Side-chain swaps in a minibinder against a Gfo/Idh/MocA family protein

Our target was a Gfo/Idh/MocA family protein from Aliarcobacter cryaerophilus.

Target sequence: MSSGEIGEVLFINSTRKSLGQFRKDVSSMWDLAVHDLSIIDYLMDGKNPTSIKASGDKFYNPKESITFVNLKYENFSVHLESNWLSPIKERNITIVGSKKMLVYEDLKLENKLTVYEKNVEVVSGENITDENYLVKINEFGTYSPYIKPEDALYNSVEHFRTSIINQTQSLSNPSQAIRVHKILEIADNNMNM

Starting minibinder: HLSKFEIRLLLAVEKGMLLYQYFRLMEELKNDPKNAKEIEKRIKEVEEKMQQVEDAMEEVKNQ

Co-folded model of the target and the binder:
């Protein structure tokens, strides 16, 4: 993946929904989208989105209980659903790359990550027209890499931490928290605009 | 076998859960000063875990 195995990111969709605990003091966006925004912020190495839009509705609550956030980055879009009013519980992230596509399903007991070796190719001739525009779908396989149930990846790198980490505790760098909070503020200010 | 991007995604998912816990604990600290000492202890534990994940993420980038 580091060498571009997923290709270019084209779209990220994330859904966090359940029939959940309403909170009077915050919207479902402030409660749930922190997870997704943190993930996006890390994958983008702290780059800010170029556009932040949101929509939502206030059912059974003084703040929005169902919210949708759309982010734009330079070359792709992100769509987030944060929903306290769903009969179906989901915590899923879909990342569509130009070469491969990933689905992470947090609620599954095993096979949480599925890799779809699929891509889309535009078959073009010298004179592309609407009538000659063809899309080819290439499929090379689907698999779920093995992941140990308890933070196996995190634990596998932990020995480097033990050799480096000083026991002296300092506050973690708040830069991500500040960026995520600002995205939430902008989304809230743009609600239903 | 996990690719570098897949490793980064899994670490990002873990960090996202920790950041959510951090925001909730900061809110609890603001709203429940009677238990501030216990809440601050939990914040420190989450901060330690976030640092561990951040260090792991940096390690993966340097591979």
């Amino acid at each position: 993946m580091s060498s571009g195995e997923i290709g270019e990111v084209l779209f990220i969709n994330s859904t966090r929904k359940s029939l959940g605990q309403f909170r009077k003091d915050v919207s479902s966006m402030w409660d749930l989208a922190v997870h997704d925004l943190s993930i996006i912020d890390y994958l983008m190495d702290g780059k800010n989105p170029t556009s932040i839009k949101a929509s939502g509705d206030k059912f059974y609550n003084p703040k929005e209980s169902i919210t949708f956030v759309n982010l734009k980055y330079e070359n792709f879009s992100v769509h987030l659903e944060s929903n306290w009013l769903s009969p179906i519980k989901e915590r899923n992230i879909t990342i569509v790359g130009s070469k491969k596509m990933l689905v992470y399903e947090d609620l599954k007991l095993e096979n949480k990550l599925t890799v779809y070796e699929k891509n889309v190719e535009v078959v073009s001739g010298e004179n592309i027209t609407d009538e000659n525009y063809l899309v080819k779908i290439n499929e090379f396989g689907t698999y779920s890499p093995y992941i140990k149930p308890e933070d196996a990846l995190y634990n596998s790198v932990e020995h480097f931490r033990t050799s480096i980490i000083n026991q002296t505790q300092s506050l973690s760098n708040p830069s991500q928290a500040i960026r995520v909070h600002k995205i939430l503020e902008i989304a809230d200010n743009n609600m239903n605009m | 076998h996990l690719s570098k991007f897949e490793i980064r995604l899994l670490l990002a998912v873990e960090k996202g859960m920790l950041l959510y816990q951090y925001f909730r604990l900061m809110e609890e600290l603001k709203n429940d000063p009677k238990n501030a000492k216990e809440i601050e202890k939990r914040i420190k534990e989450v901060e330690e875990k976030m640092q561990q994940v951040e260090d792991a993420m940096e390690e993966v980038k340097n591979q």

Nothing was measured at the bench: the structures and the effects on binding were all computed.

The first mutant carried F5W, A12L and V53W. On the binder's first helix, F5 had nestled among the target's M1, I6, L43, I95 and L102, and A12 against its I39 and Y42. On the second helix, V53 had touched target Y154. This mutant came out far behind in the prediction. W5 kept most of its neighbours, L12 added target L43, and W53 met target Y42 and F160, but the binder shifted and its R8 lost its links to target Y42 and D45. The combined bulk probably pushed it out of place.

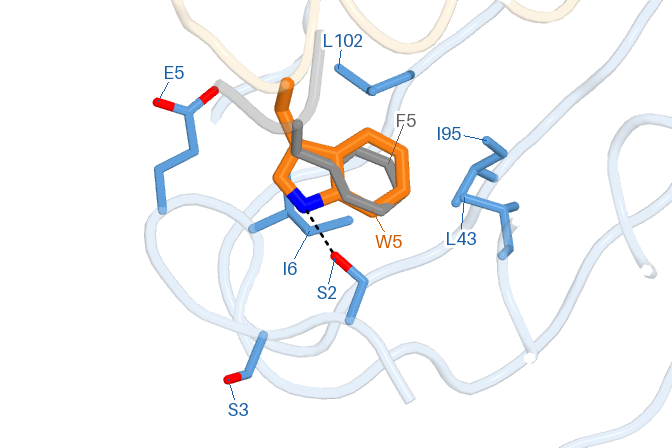
F5W, with the old side chain in gray, the new one in orange, and target residues including I6, L43, I95 and L102 in blue. Here and below, any dashes link polar atoms that lie close in one sampled model; some don't hold up in repeat predictions, and the text doesn't count them.

Back on the starting sequence came F5V, L11M and A12M, changing two of those positions along with L11, which had rested on target L153. These swaps were predicted to impair binding severely. The model could not place the binder reliably, leaving no contacts to read. Valine may have underfilled the hydrophobic patch, or methionine crowded the alanine's site.

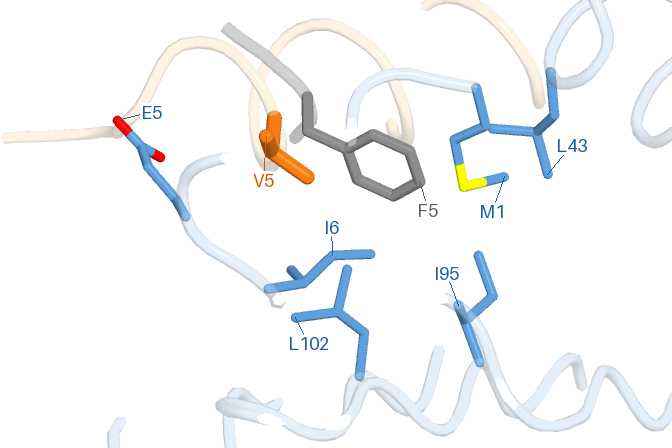
F5V among target M1, I6, L43, I95 and L102.

Next was A12E alone, at the alanine facing target I39 and Y42. By the model, this mutant was far less likely to bind. No dependable arrangement of the complex emerged, presumably because a larger, charged side chain is costly to bury against a nonpolar surface.

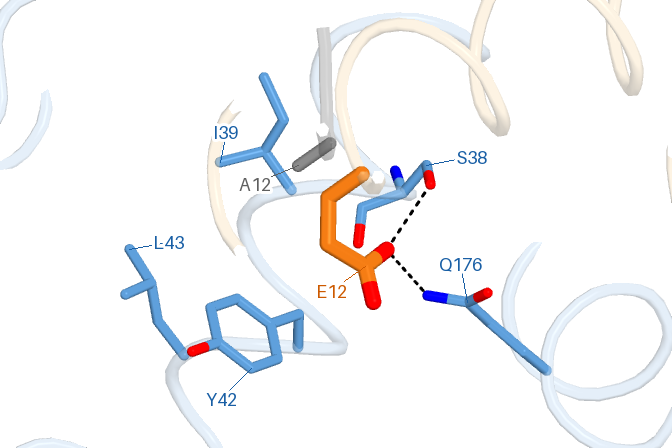
A12E beside target I39, Y42 and L43.

L9T changed a first-helix leucine that had leaned on target I95. It was far inferior by the score, and again the binder's position was uncertain. Threonine is shorter, more polar and less comfortable in a helix, so it probably could not supply the same hydrophobic packing.

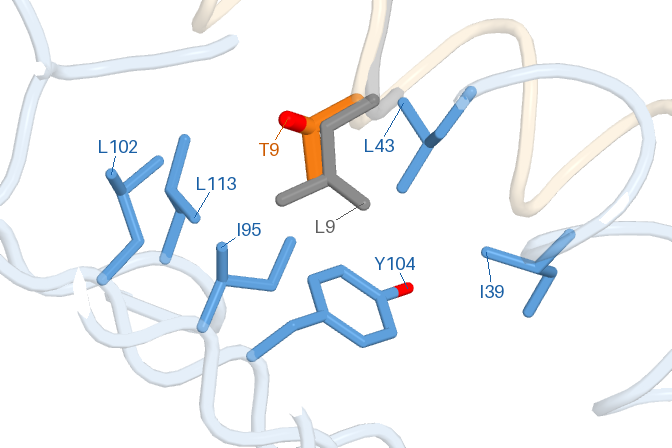
L9T near target I95, L102, Y104 and L113.

Along the same helix, I7N and V13L came together. I7 had touched target L153, and V13 target I39 and Y104. The pair was predicted to impair binding. L13 kept the valine's partners, but N7 had no lasting contact, and binder R8 lost its hydrogen bond to the backbone of target Y42. Either the missing hydrophobic contact or the larger leucine could have been responsible.

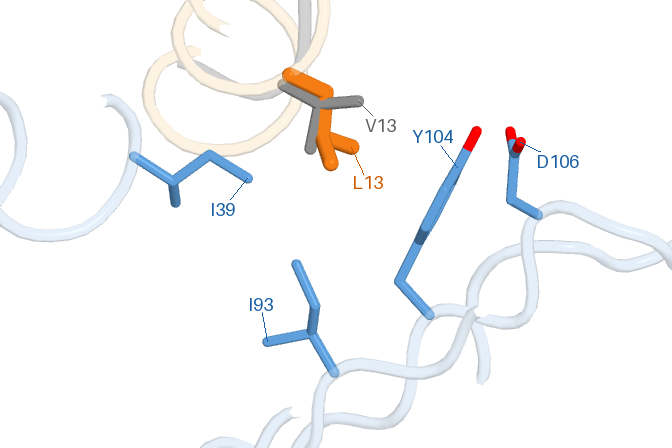
V13L with target I39, I93, Y104 and D106.

Then came L10F, V13Y and E48S. L10 had lain against target Y104 and I147, V13 against target I39 and Y104, and E48, on the second helix, had only grazed target R161. The prediction put this mutant far behind, with no trustworthy placement. Two new rings near target Y104 may have been too much to fit, though the swaps were not tested separately.

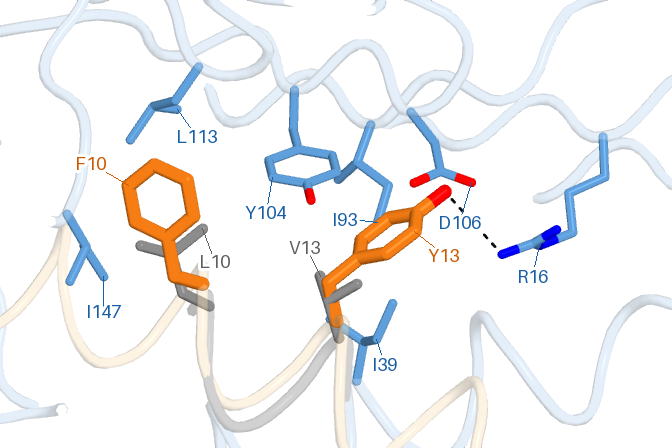
V13Y and L10F with target I39, Y104, L113 and I147.

The next mutant combined L2Y, R8A and E27L. L2, in the binder's opening loop, had touched target P145. R8 had made a hydrogen bond to the backbone of target Y42 and a salt bridge to target D45, while E27 had paired with target R23, close to the like charge of target D25. The result was much less likely to bind, by the model. Y2 gained hydrogen bonds to the target's backbone at P145 and I147, but A8 made no stable contact and L27 merely brushed target D25 and V26. The lost polar links may have outweighed the new ones.

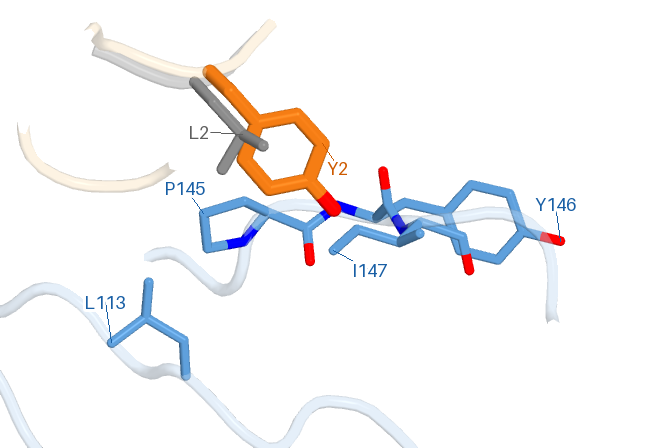
L2Y alongside target P145, Y146 and I147.

F5Y and L19I followed, changing the phenylalanine in the hydrophobic patch and a first-helix leucine that had met target V34, Q176, A177 and V180. By the score, this mutant was inferior. Y5 stayed in much the same patch, and I19 sat against target S38, Q176 and A177. A hydroxyl in greasy surroundings, or a beta-branched residue within the helix, could have accounted for the cost.

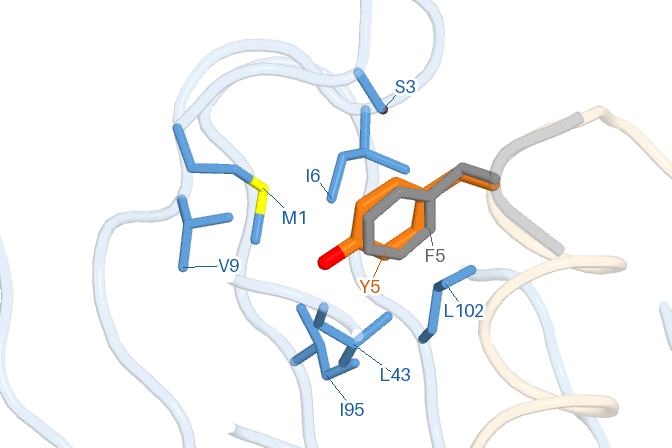
F5Y among target M1, S3, I6, I95 and L102.

E54D shortened a second-helix glutamate that had hydrogen-bonded to target Y42. This swap was predicted to improve binding. D54 kept a hydrogen bond to that tyrosine, added one involving the backbone, and packed against it. Elsewhere, binder A12 reached target L43 and binder Y22 reached target A177, although binder R8 and L11 lost contacts. The shorter side chain seemingly let the helix settle closer to the tyrosine. This mutant became the parent sequence.

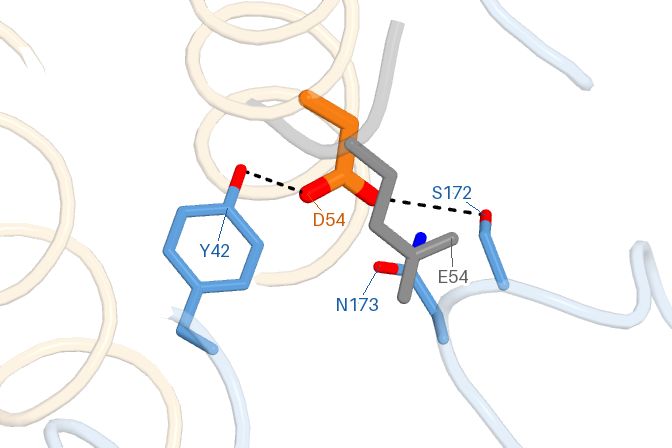
E54D with target Y42, S172 and N173.

On that background came L11F, K49E and M50L. L11 now only skimmed target Y42, K49 had brushed target Y154, and M50 had rested on target N173. The mutant came out far behind the parent sequence in the prediction. F11 did engage target Y42, but the two second-helix positions kept little or no contact, and binder V53 lost a backbone hydrogen bond with that tyrosine. Perhaps the new ring disturbed the seating of the second helix, though the other swaps could have done so too.

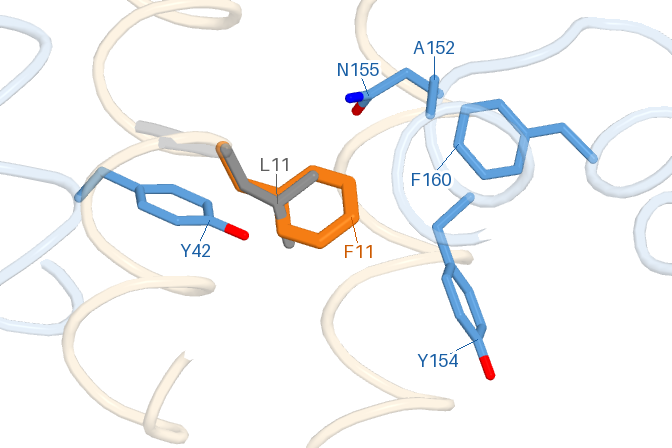
L11F near target Y42, Y154 and F160.

L19M and E47Q were next. In the parent sequence, L19 had touched target S38, Q176, A177 and V180, while E47 had scarcely reached target N173. By the model, this mutant was more likely to bind, and both swaps were carried forward. M19 kept those partners except V180, and Q47 lightly touched target L171, so the contacts did not explain the gain. Flexible methionine may simply have fitted with less strain.

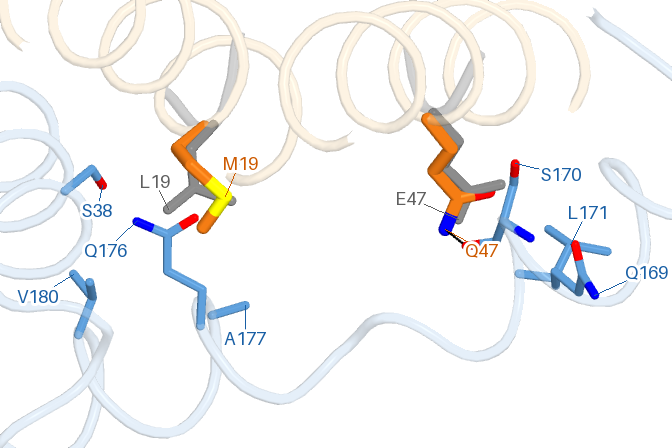
L19M and E47Q with target S38, L171, Q176, A177 and V180.

E48Q took the charge off a second-helix residue that had no regular partner on the target. The prediction was essentially unchanged. Q48 only grazed target F160, probably too lightly to matter, and the parent sequence kept its glutamate.

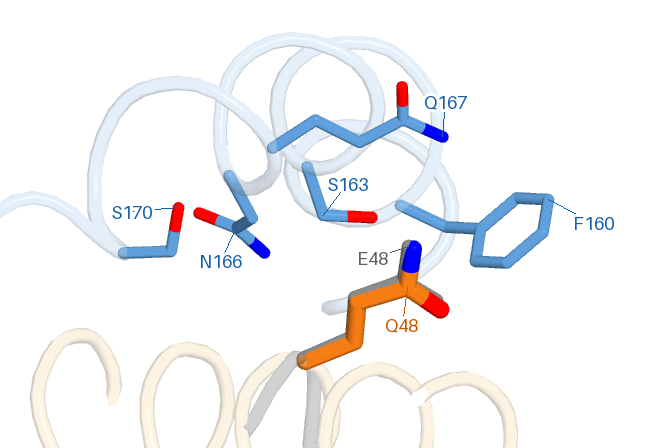
E48Q near target F160, S163 and Q167.

I7K, K15F and E27R all fell on the first helix. I7 by now had no persistent contact, K15 had lain against target Y42 and Q176 and hydrogen-bonded to the latter, and E27 still paired with target R23. This mutant was superior by the score and became the parent sequence. K7 stayed free, and F15 covered the lysine's partners with an aromatic ring. R27 touched target V26 and formed a salt bridge with target D31, despite the like charge of target R23 nearby. The ring, the new charge pairing or both plausibly helped.

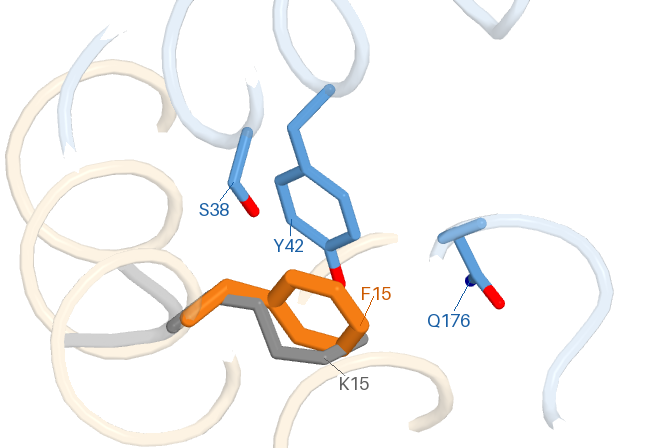
K15F with target S38, Y42 and Q176.

L9F returned to the leucine resting on target I95. It came out about level in the prediction and was not kept. F9 spread across target I93, I95, Y104 and L113, but binder F5, E6 and Y22 lost contacts with target M1, L102 and N173, respectively. The gains and losses apparently cancelled.

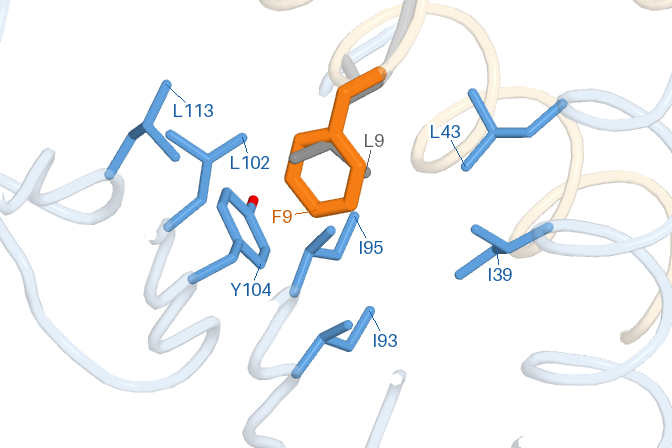
L9F among target I93, I95, Y104 and L113.

E45W and E59P changed two second-helix glutamates: E45 had no settled partner, and E59 had just brushed target Y154. Together they were predicted to impair binding. W45 hardly reached target F160, P59 held on to nothing, and binder D54 lost its hydrogen bonds with target Y42. Proline lacks the amide hydrogen a helix relies on, so it may have distorted that stretch.

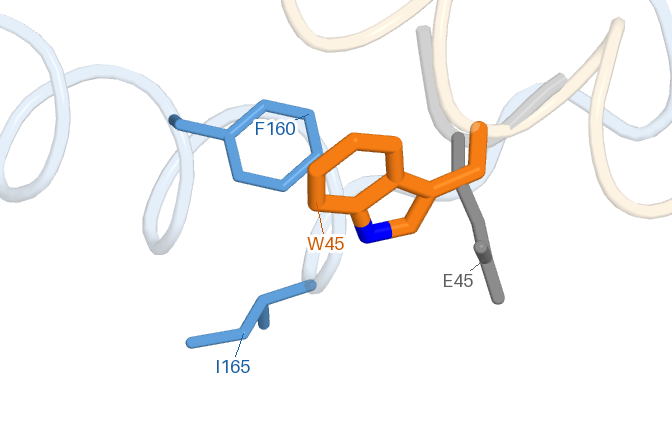
E45W beside target F160 and I165.

The best design was therefore the one carrying I7K, K15F, L19M, E27R, E47Q and E54D. It came out far ahead of the start in the prediction, with a confidently modelled interface.

Final minibinder: HLSKFEKRLLLAVEFGMLMYQYFRLMRELKNDPKNAKEIEKRIKEVQEKMQQVDDAMEEVKNQ

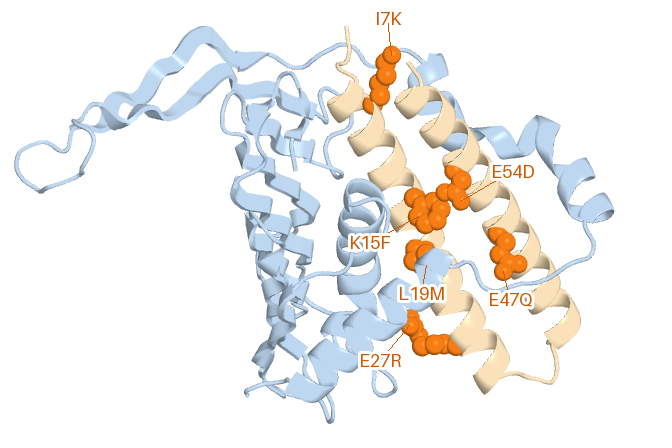
The final complex, with the target in pale blue, the binder in pale orange, and side chains that differ from the start as orange spheres.

So what did this target want? The predictions favored a hydrophobic face on the binder's first helix: phenylalanine at 5 and leucine or phenylalanine at 9 around target I95, a small alanine at 12 against target I39 and Y42, and modest aliphatic residues at 10 and 13 against target Y104. Farther along, they favored an aromatic ring at 15 beside target Y42, methionine at 19 against target Q176 and A177, and arginine at 27 near target D31, though each arrived with other swaps. Binder Y20 and F23 extended that face but were never varied. The clearest single gain was the short aspartate at 54, holding target Y42 from the second helix.

The predictions argued against glutamate at 12 and threonine at 9. Less certainly, since these swaps came in groups, they also disfavored replacing binder F5, adding bulk at 10 through 13, stripping the charges from 8 and 27, and putting proline in the second helix.